Engineer: The target is a PsbP C-terminal domain-containing protein from Bacteroidota.

Target sequence: MLKLKSKMNKSQVIAVLFLITSFSVFGQKKEWNTLNEKDYSIQYPKSWELNKSGQMGTSFILLSQLSSDSDTFKENVNLIIQDLSAYKIDLNKYVEISKAQIKKLITDPNIVSSTRMKNKGVEFHKIVYTGKQGVFDLKFMQYYWVQNNKAYVLTFTSEKAEFDNIKDIGEKILNSFIIK

Starting minibinder: LSDISLMQVLMAKINGELRVILLKVRIDEDDDDIIVVEAGILGMKETAKFKVRDRDVYYDEAVEHLDELAK

This is the structural model for those sequences.
Amino acid sequence: MLKLKSKMNKSQVIAVLFLITSFSVFGQKKEWNTLNEKDYSIQYPKSWELNKSGQMGTSFILLSQLSSDSDTFKENVNLIIQDLSAYKIDLNKYVEISKAQIKKLITDPNIVSSTRMKNKGVEFHKIVYTGKQGVFDLKFMQYYWVQNNKAYVLTFTSEKAEFDNIKDIGEKILNSFIIK
Amino acid sequence: LSDISLMQVLMAKINGELRVILLKVRIDEDDDDIIVVEAGILGMKETAKFKVRDRDVYYDEAVEHLDELAK
Repeated sequence: MLKLKSKMNKSQVIAVLFLITSFSVFGQKKEWNTLNEKDYSIQYPKSWELNKSGQMGTSFILLSQLSSDSDTFKENVNLIIQDLSAYKIDLNKYVEISKAQIKKLITDPNIVSSTRMKNKGVEFHKIVYTGKQGVFDLKFMQYYWVQNNKAYVLTFTSEKAEFDNIKDIGEKILNSFIIK
Repeated sequence: LSDISLMQVLMAKINGELRVILLKVRIDEDDDDIIVVEAGILGMKETAKFKVRDRDVYYDEAVEHLDELAK
């Protein structure tokens, strides 16, 4: 209860109620950040950590927070941009090569789906695959673009068992990616 | 073509603490039966690089090397 002065008129009450309602609607939607770079942009939840160090050729890494003390895997999104100027490789060929590499490089590899997609007039390819690394059973959701003599590879990674619980957030992050 | 790498952002216990690690893996340019693995700990500029013929051991070997380097 506020010690509000009884001098508030009808218009001020309506304006206060409108502002409170606006805050409630805004507060119900999770806040997201935008990483806005020269060549691209992507959106991610405010609770996720951003790393832009460039380590090992990553353009960025986004990391979720651990959900409990027993949780040992942070869901993540990374971007790799590969220069293709020395090659004549289109999206079809890049995807073909990437599938072959998955099958050779990942333990117990299983390509769950491989789908050509289009978003706002821009063509990309979506691959979902599973595999093992050490004690982890993992599921990867990857988006591939080939344009501007570059490959853009955006990867959402989670444990296989948790994928269905977190994939809607992962898809929202990946679907927000824009090549400028 | 063999320049294309898979980037994996994973977790490992390093020196008793849960850390984010990076594994960048590719097929060797000259021998398609060789896996080349580059490994690092996020937030530290440490890199271990080795060749592995067996894909099911390179995570554990990378973690062992990273654990040793972090001492």

All structures and binding effects here are computed, not measured.

Is Q8Y/G43Y expected to increase the binder's affinity?

Analyst: No, a large decrease is expected. In the parent sequence, Q8 on the first strand hydrogen-bonds to target Q133, and loop residue G43 bonds through its backbone to target Q55. The mutant has no reliable pose. Either bulky ring might crowd its surroundings.

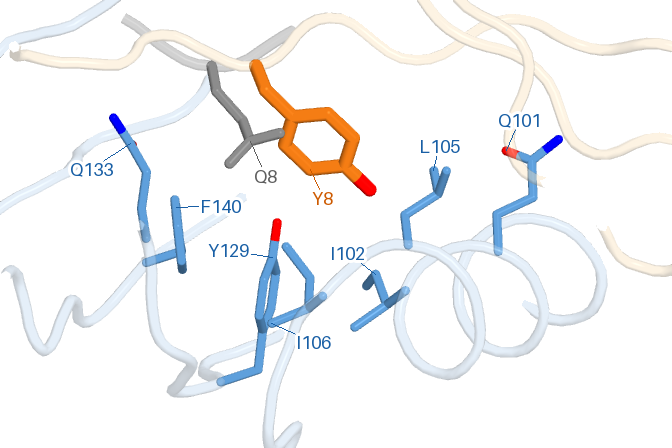
Q8Y near target Q133 and F140, with the old side chain gray, the new one orange and target residues blue. Dashes in these pictures mark polar contacts in a single prediction; the text counts only contacts that most of the models share.

Engineer: Is M11L/K24V predicted to bind more tightly than the parent sequence?

Analyst: No, much less tightly in the model. On the first strand, leucine loses methionine's packing against target F73 and F136. On the second, valine touches target M56 but cannot make lysine's hydrogen bond to its backbone. Two backbone bonds to target Q55 also disappear, so the damage may spread.

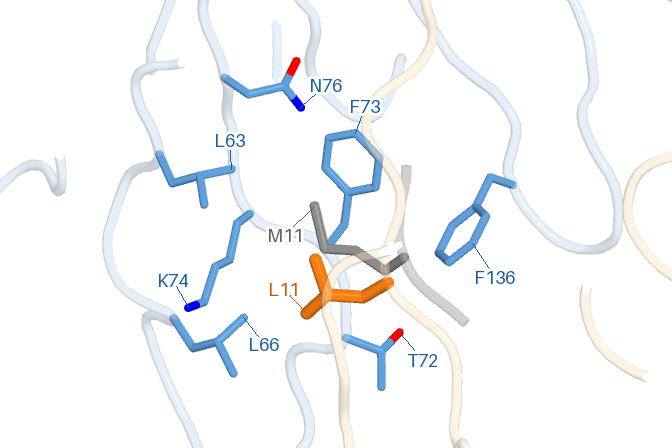
M11L near target L66, T72, F73, K74 and F136.

Engineer: Does I4H/V20D improve predicted binding, or is it a liability?

Analyst: It's a large predicted liability. The binder shifts, and loop position 4 leaves target Y94, I97 and Q101. Position 20, on the second strand, loses target L63. Putting a charge against that leucine is plausibly costly, though this pair cannot separate the two effects.

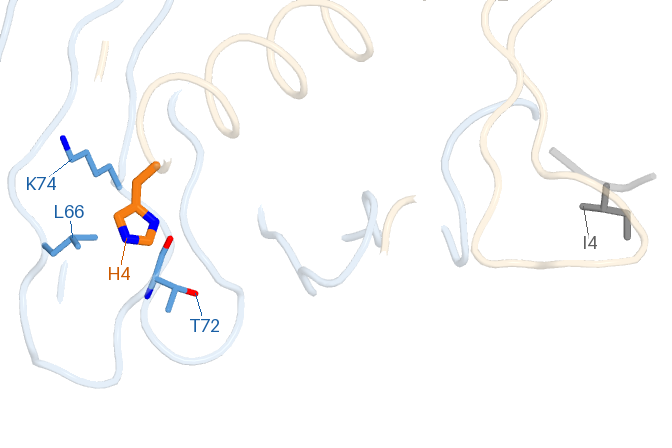
I4H near target L66, T72 and K74, with the old binder overlaid on the new pose.

Engineer: In what direction, if any, would Q8H/A39H move predicted binding?

Analyst: Sharply downward in the model, with no dependable pose. The mutations replace the glutamine bonded to target Q133 and a third-strand alanine that only grazes target M56. Either histidine might fit poorly.

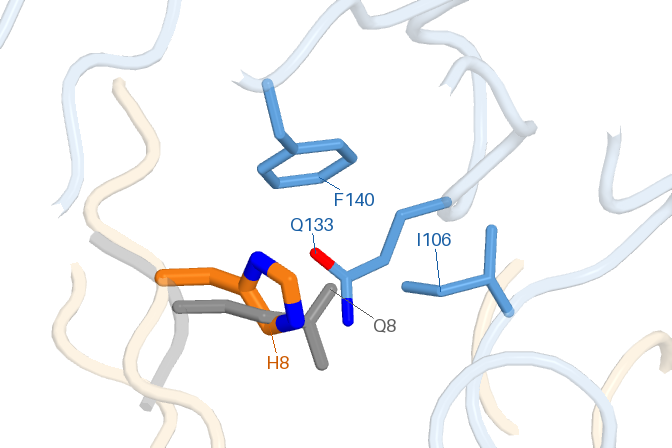
Q8H near target I106, Q133 and F140.

Engineer: What is the expected binding outcome of Q8D/E38L?

Analyst: Probably much diminished binding, again without a trustworthy pose. Aspartate is shorter than glutamine and charged, so it may suit the site by target Q133 poorly. Leucine replaces a third-strand glutamate resting against target M56, and could also be responsible.

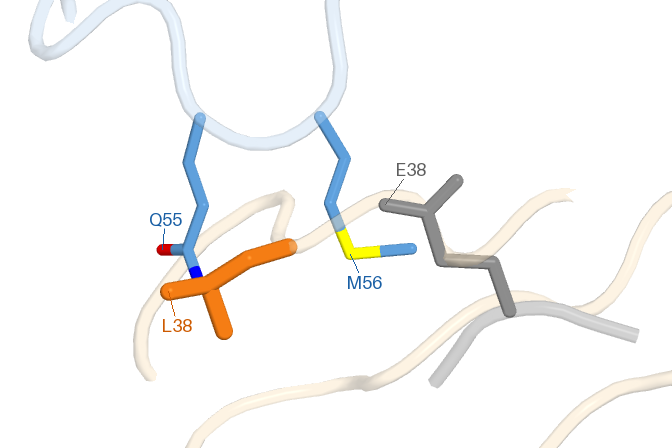
E38L near target Q55 and M56, overlaid on the parent's pose.

Engineer: Is D32P/A39M expected to increase affinity?

Analyst: Yes, a clear increase is expected, and this mutant becomes the parent sequence. Loop position 32 trades a salt bridge with target K104 for a backbone hydrogen bond to it. M39, like alanine, only brushes target M56. Proline may stiffen the loop helpfully, but neither mutation can be credited alone.

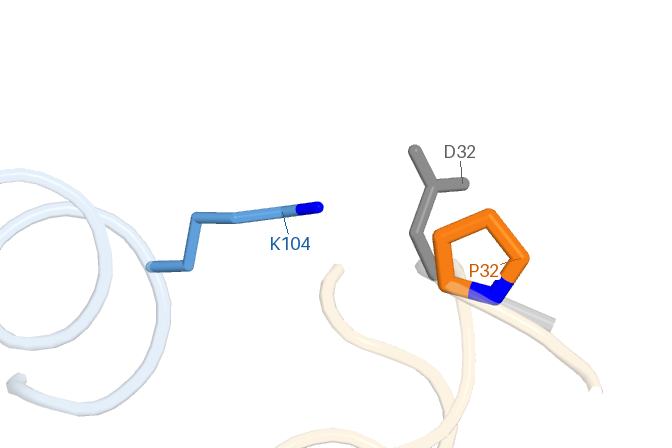
D32P beside target K104.

Engineer: Is Y58T/Y59L predicted to bind more tightly than this parent?

Analyst: No, far less tightly in the model. On the binder's helix, Y58 hydrogen-bonds to target Q133 and the L105 backbone, while Y59 lies against target Q133, G134 and F136. Threonine makes no lasting contact, and leucine keeps only G134. The smaller side chains apparently lack the reach.

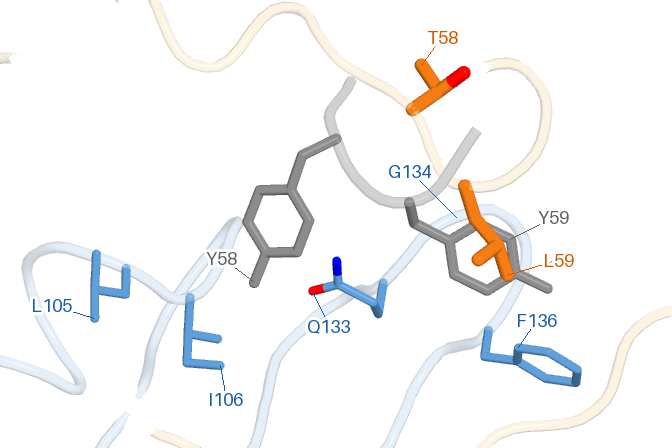
Y58T/Y59L near target L105, Q133, G134 and F136.

Engineer: Does K24I/M39T help predicted binding, or hurt it?

Analyst: It's predicted to hurt badly, and no convincing pose emerges. Isoleucine cannot supply lysine's bond to the target M56 backbone, while position 39 had little contact to lose. Both mutants with a branched hydrophobic residue at 24 fare poorly, which suggests keeping lysine, although each carries a second mutation.

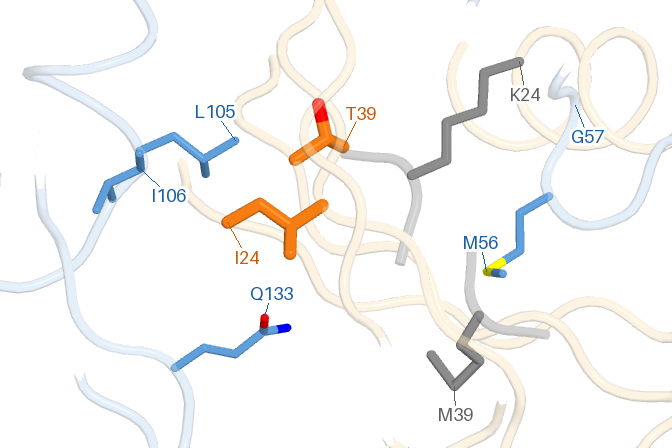
K24I/M39T near target M56, G57, L105 and Q133.

Engineer: Which way would I27E/R55M move predicted binding?

Analyst: In the model it stays about put. On the second strand, E27 gives up packing on target L105 but forms a salt bridge with target K104. In the loop, M55 replaces arginine's hydrogen bonds to target K103 and T107 with packing along K104 through T107. These trades may cancel, and the parent sequence stays.

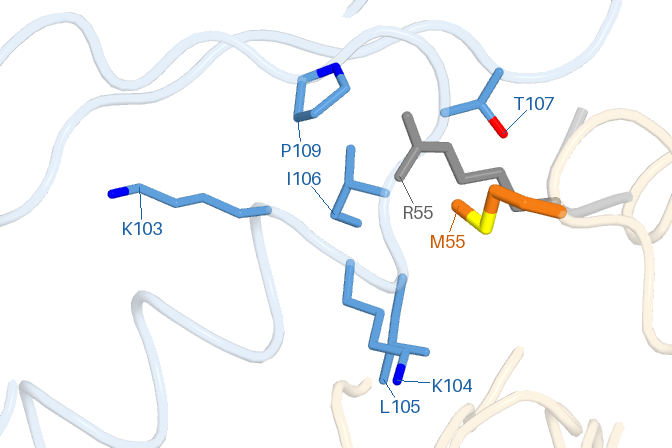
R55M near target K103 through T107.

Engineer: What outcome is expected from L18F/V25K?

Analyst: Probably diminished binding. Both sit on the second strand. F18 meets target T72 just as leucine does, and K25 keeps target L105 while adding a hydrogen bond to target Q133. However, binder Q8 loses its own bond to Q133, and binder L6 and L10 lose hydrophobic contacts. Lysine may disturb this largely nonpolar patch.

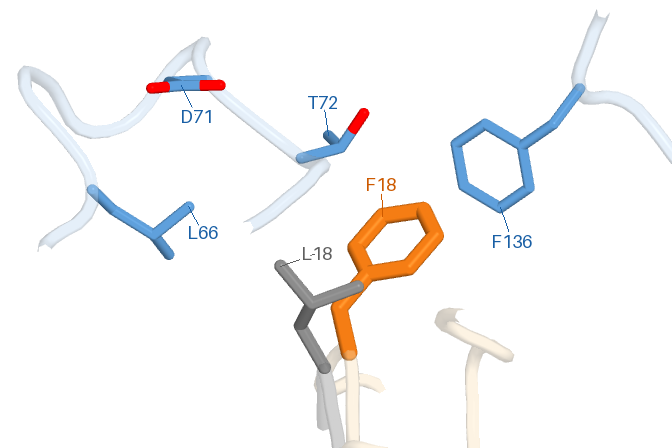
L18F near target L66, D71, T72 and F136.

Engineer: Is Q8M/M11P expected to increase affinity?

Analyst: No, essentially no change is expected. M8 exchanges the bond to target Q133 for packing on target F140, and P11 still meets target F73 and F136. That bond therefore looks dispensable, and position 8 may simply prefer a flexible, uncharged side chain.

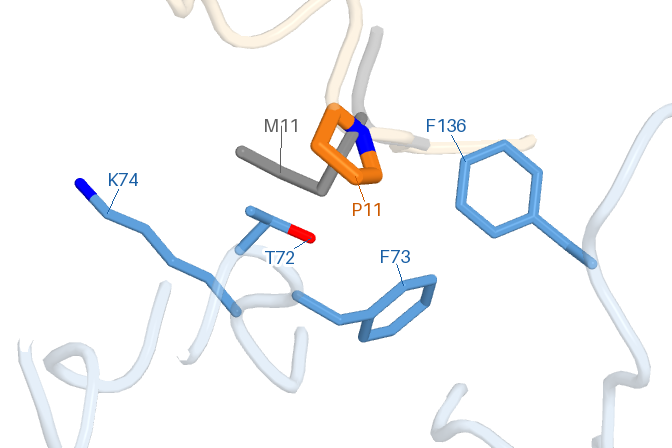
M11P near target T72, F73, K74 and F136.

Engineer: Is V9K/R55A predicted to bind more tightly?

Analyst: No, much less tightly in the model, with no credible pose. V9, on the first strand, nestles against target I61, N76 and N78, and bonds to N76 through its backbone. A long, charged lysine probably fits badly there. Alanine also removes the side chain reaching the target K103 backbone, so either could matter.

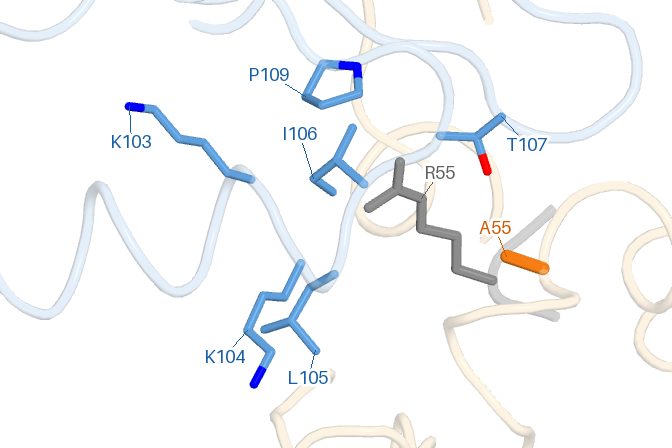
R55A near target K103 through T107, overlaid on the parent's pose.

Engineer: Does M11R/R26V improve predicted binding, or is it a liability?

Analyst: Neither; it's predicted to be about neutral. R11 keeps target F73 and F136, presumably using its nonpolar stem, and hydrogen-bonds to the target T72 backbone. Second-strand position 26 hardly reaches target L105 either way. Binder K24 loses its bond to target M56, so that bond alone seems not to explain the earlier results at 24.

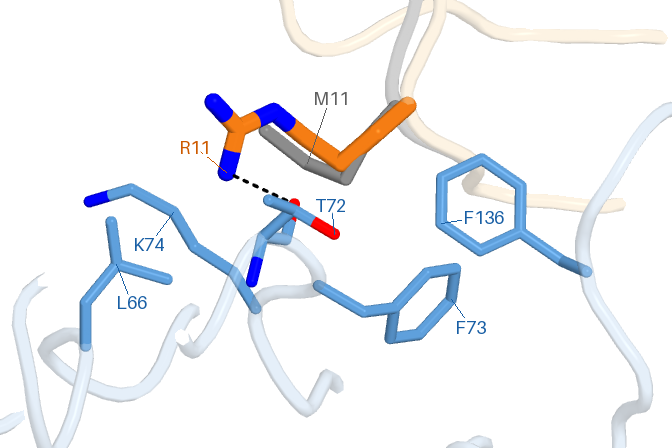
M11R near target T72, F73, K74 and F136.

Engineer: In what direction would I4H/R55K move predicted binding?

Analyst: Clearly upward in the model, making this the new parent sequence. H4 retains isoleucine's packing on target Y94, I97 and Q101 and adds hydrogen bonds to Q82, Y94, S98 and Q101. Its polar ring seems suited to this mixed site. K55 keeps the bonds to target K103 and T107, adds one to the I106 backbone, and lies against L105 and I106. Either may drive the gain, but the result points to V20D as the likelier problem in I4H/V20D.

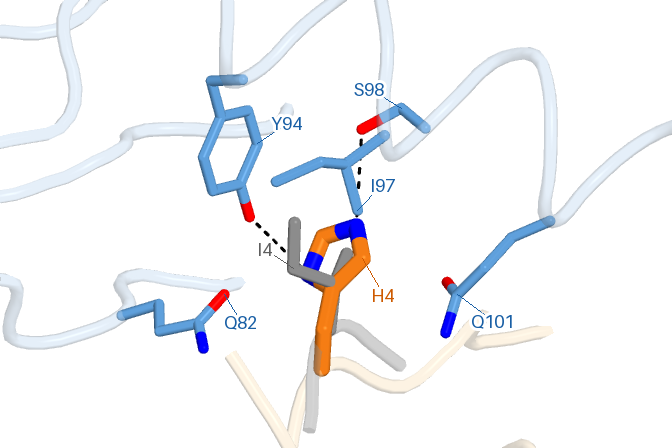
I4H among target Q82, Y94, I97, S98 and Q101.

Engineer: What is the expected outcome of L18T/I27Q?

Analyst: Probably unchanged binding. T18 only skims target T72, and Q27 keeps target K104 but loses L105. Binder P32 loses its bond to K104, while binder D33 gains a salt bridge there, which may compensate.

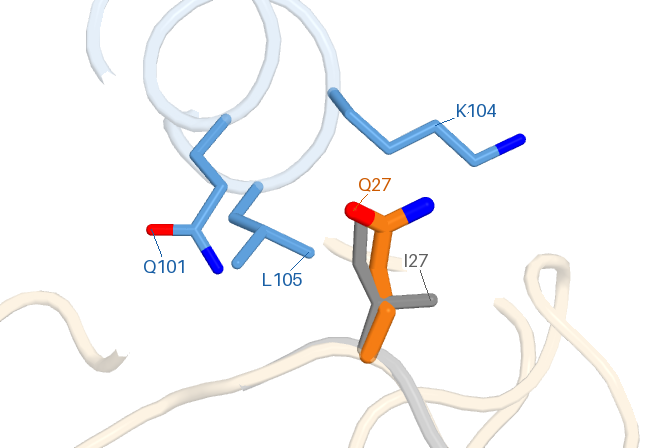
I27Q near target Q101, K104 and L105.

Engineer: Is M11Q/L42I expected to increase affinity?

Analyst: No, little change is expected. Q11 preserves methionine's packing and bonds to the backbone of target T72 and K74. Loop residue I42 adds target I61 and L63 to its contact with N51. Binder H4 loses its bond to target Q82 and binder L10 loses target F73, perhaps offsetting these gains.

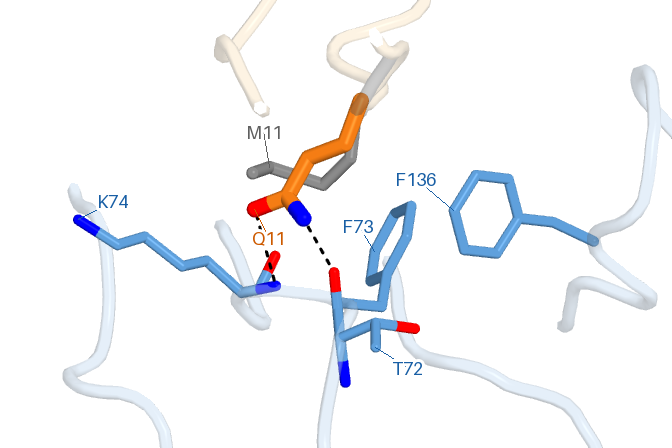
M11Q near target T72, F73, K74 and F136.

Engineer: Which design is best overall?

Analyst: The one carrying I4H/D32P/A39M/R55K. It is predicted to bind far better than the starting design, with a confidently modelled interface.

Final sequence: LSDHSLMQVLMAKINGELRVILLKVRIDEDDPDIIVVEMGILGMKETAKFKVRDKDVYYDEAVEHLDELAK

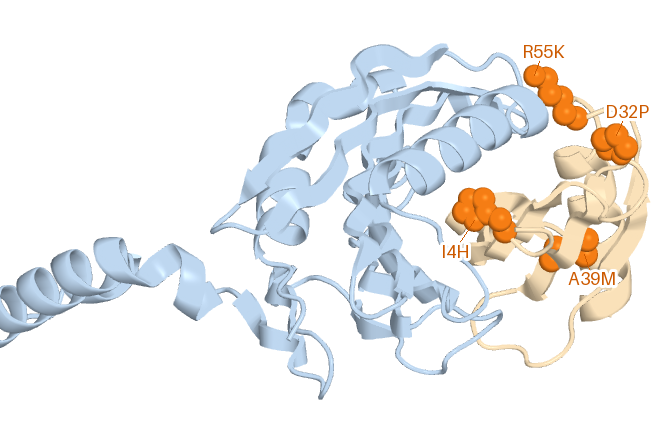
The final complex, with the target pale blue, the binder pale orange and mutated side chains as orange spheres.

Engineer: What does this target want from a binder?

Analyst: The predictions favor a hydrophobic strand surface edged with hydrogen bonds, though paired mutations leave individual roles uncertain. Binder L6, M7, V9, V20, L22 and V25 cover target M56, I61, L63, I80, L105 and I106. The backbone of binder residues 41, 43 and 44 bonds to target Q55.

Around that core, they favor histidine at binder position 4 for the site by target Y94 and Q101, lysine at 55 for target K103 through T107, and tyrosines at 58 and 59 by target Q133. Proline at 32 and methionine at 39 are favored as a pair. Position 8 accepts glutamine or methionine, and 11 accepts varied side chains that keep contact with target F73 and F136.

They argue against charges at binder positions 9, 20 and 25, rings or aspartate at 8, branched hydrophobic residues at 24, and shrinking both tyrosines. Extra contacts alone do not ensure better predicted binding, since gains often come with losses elsewhere.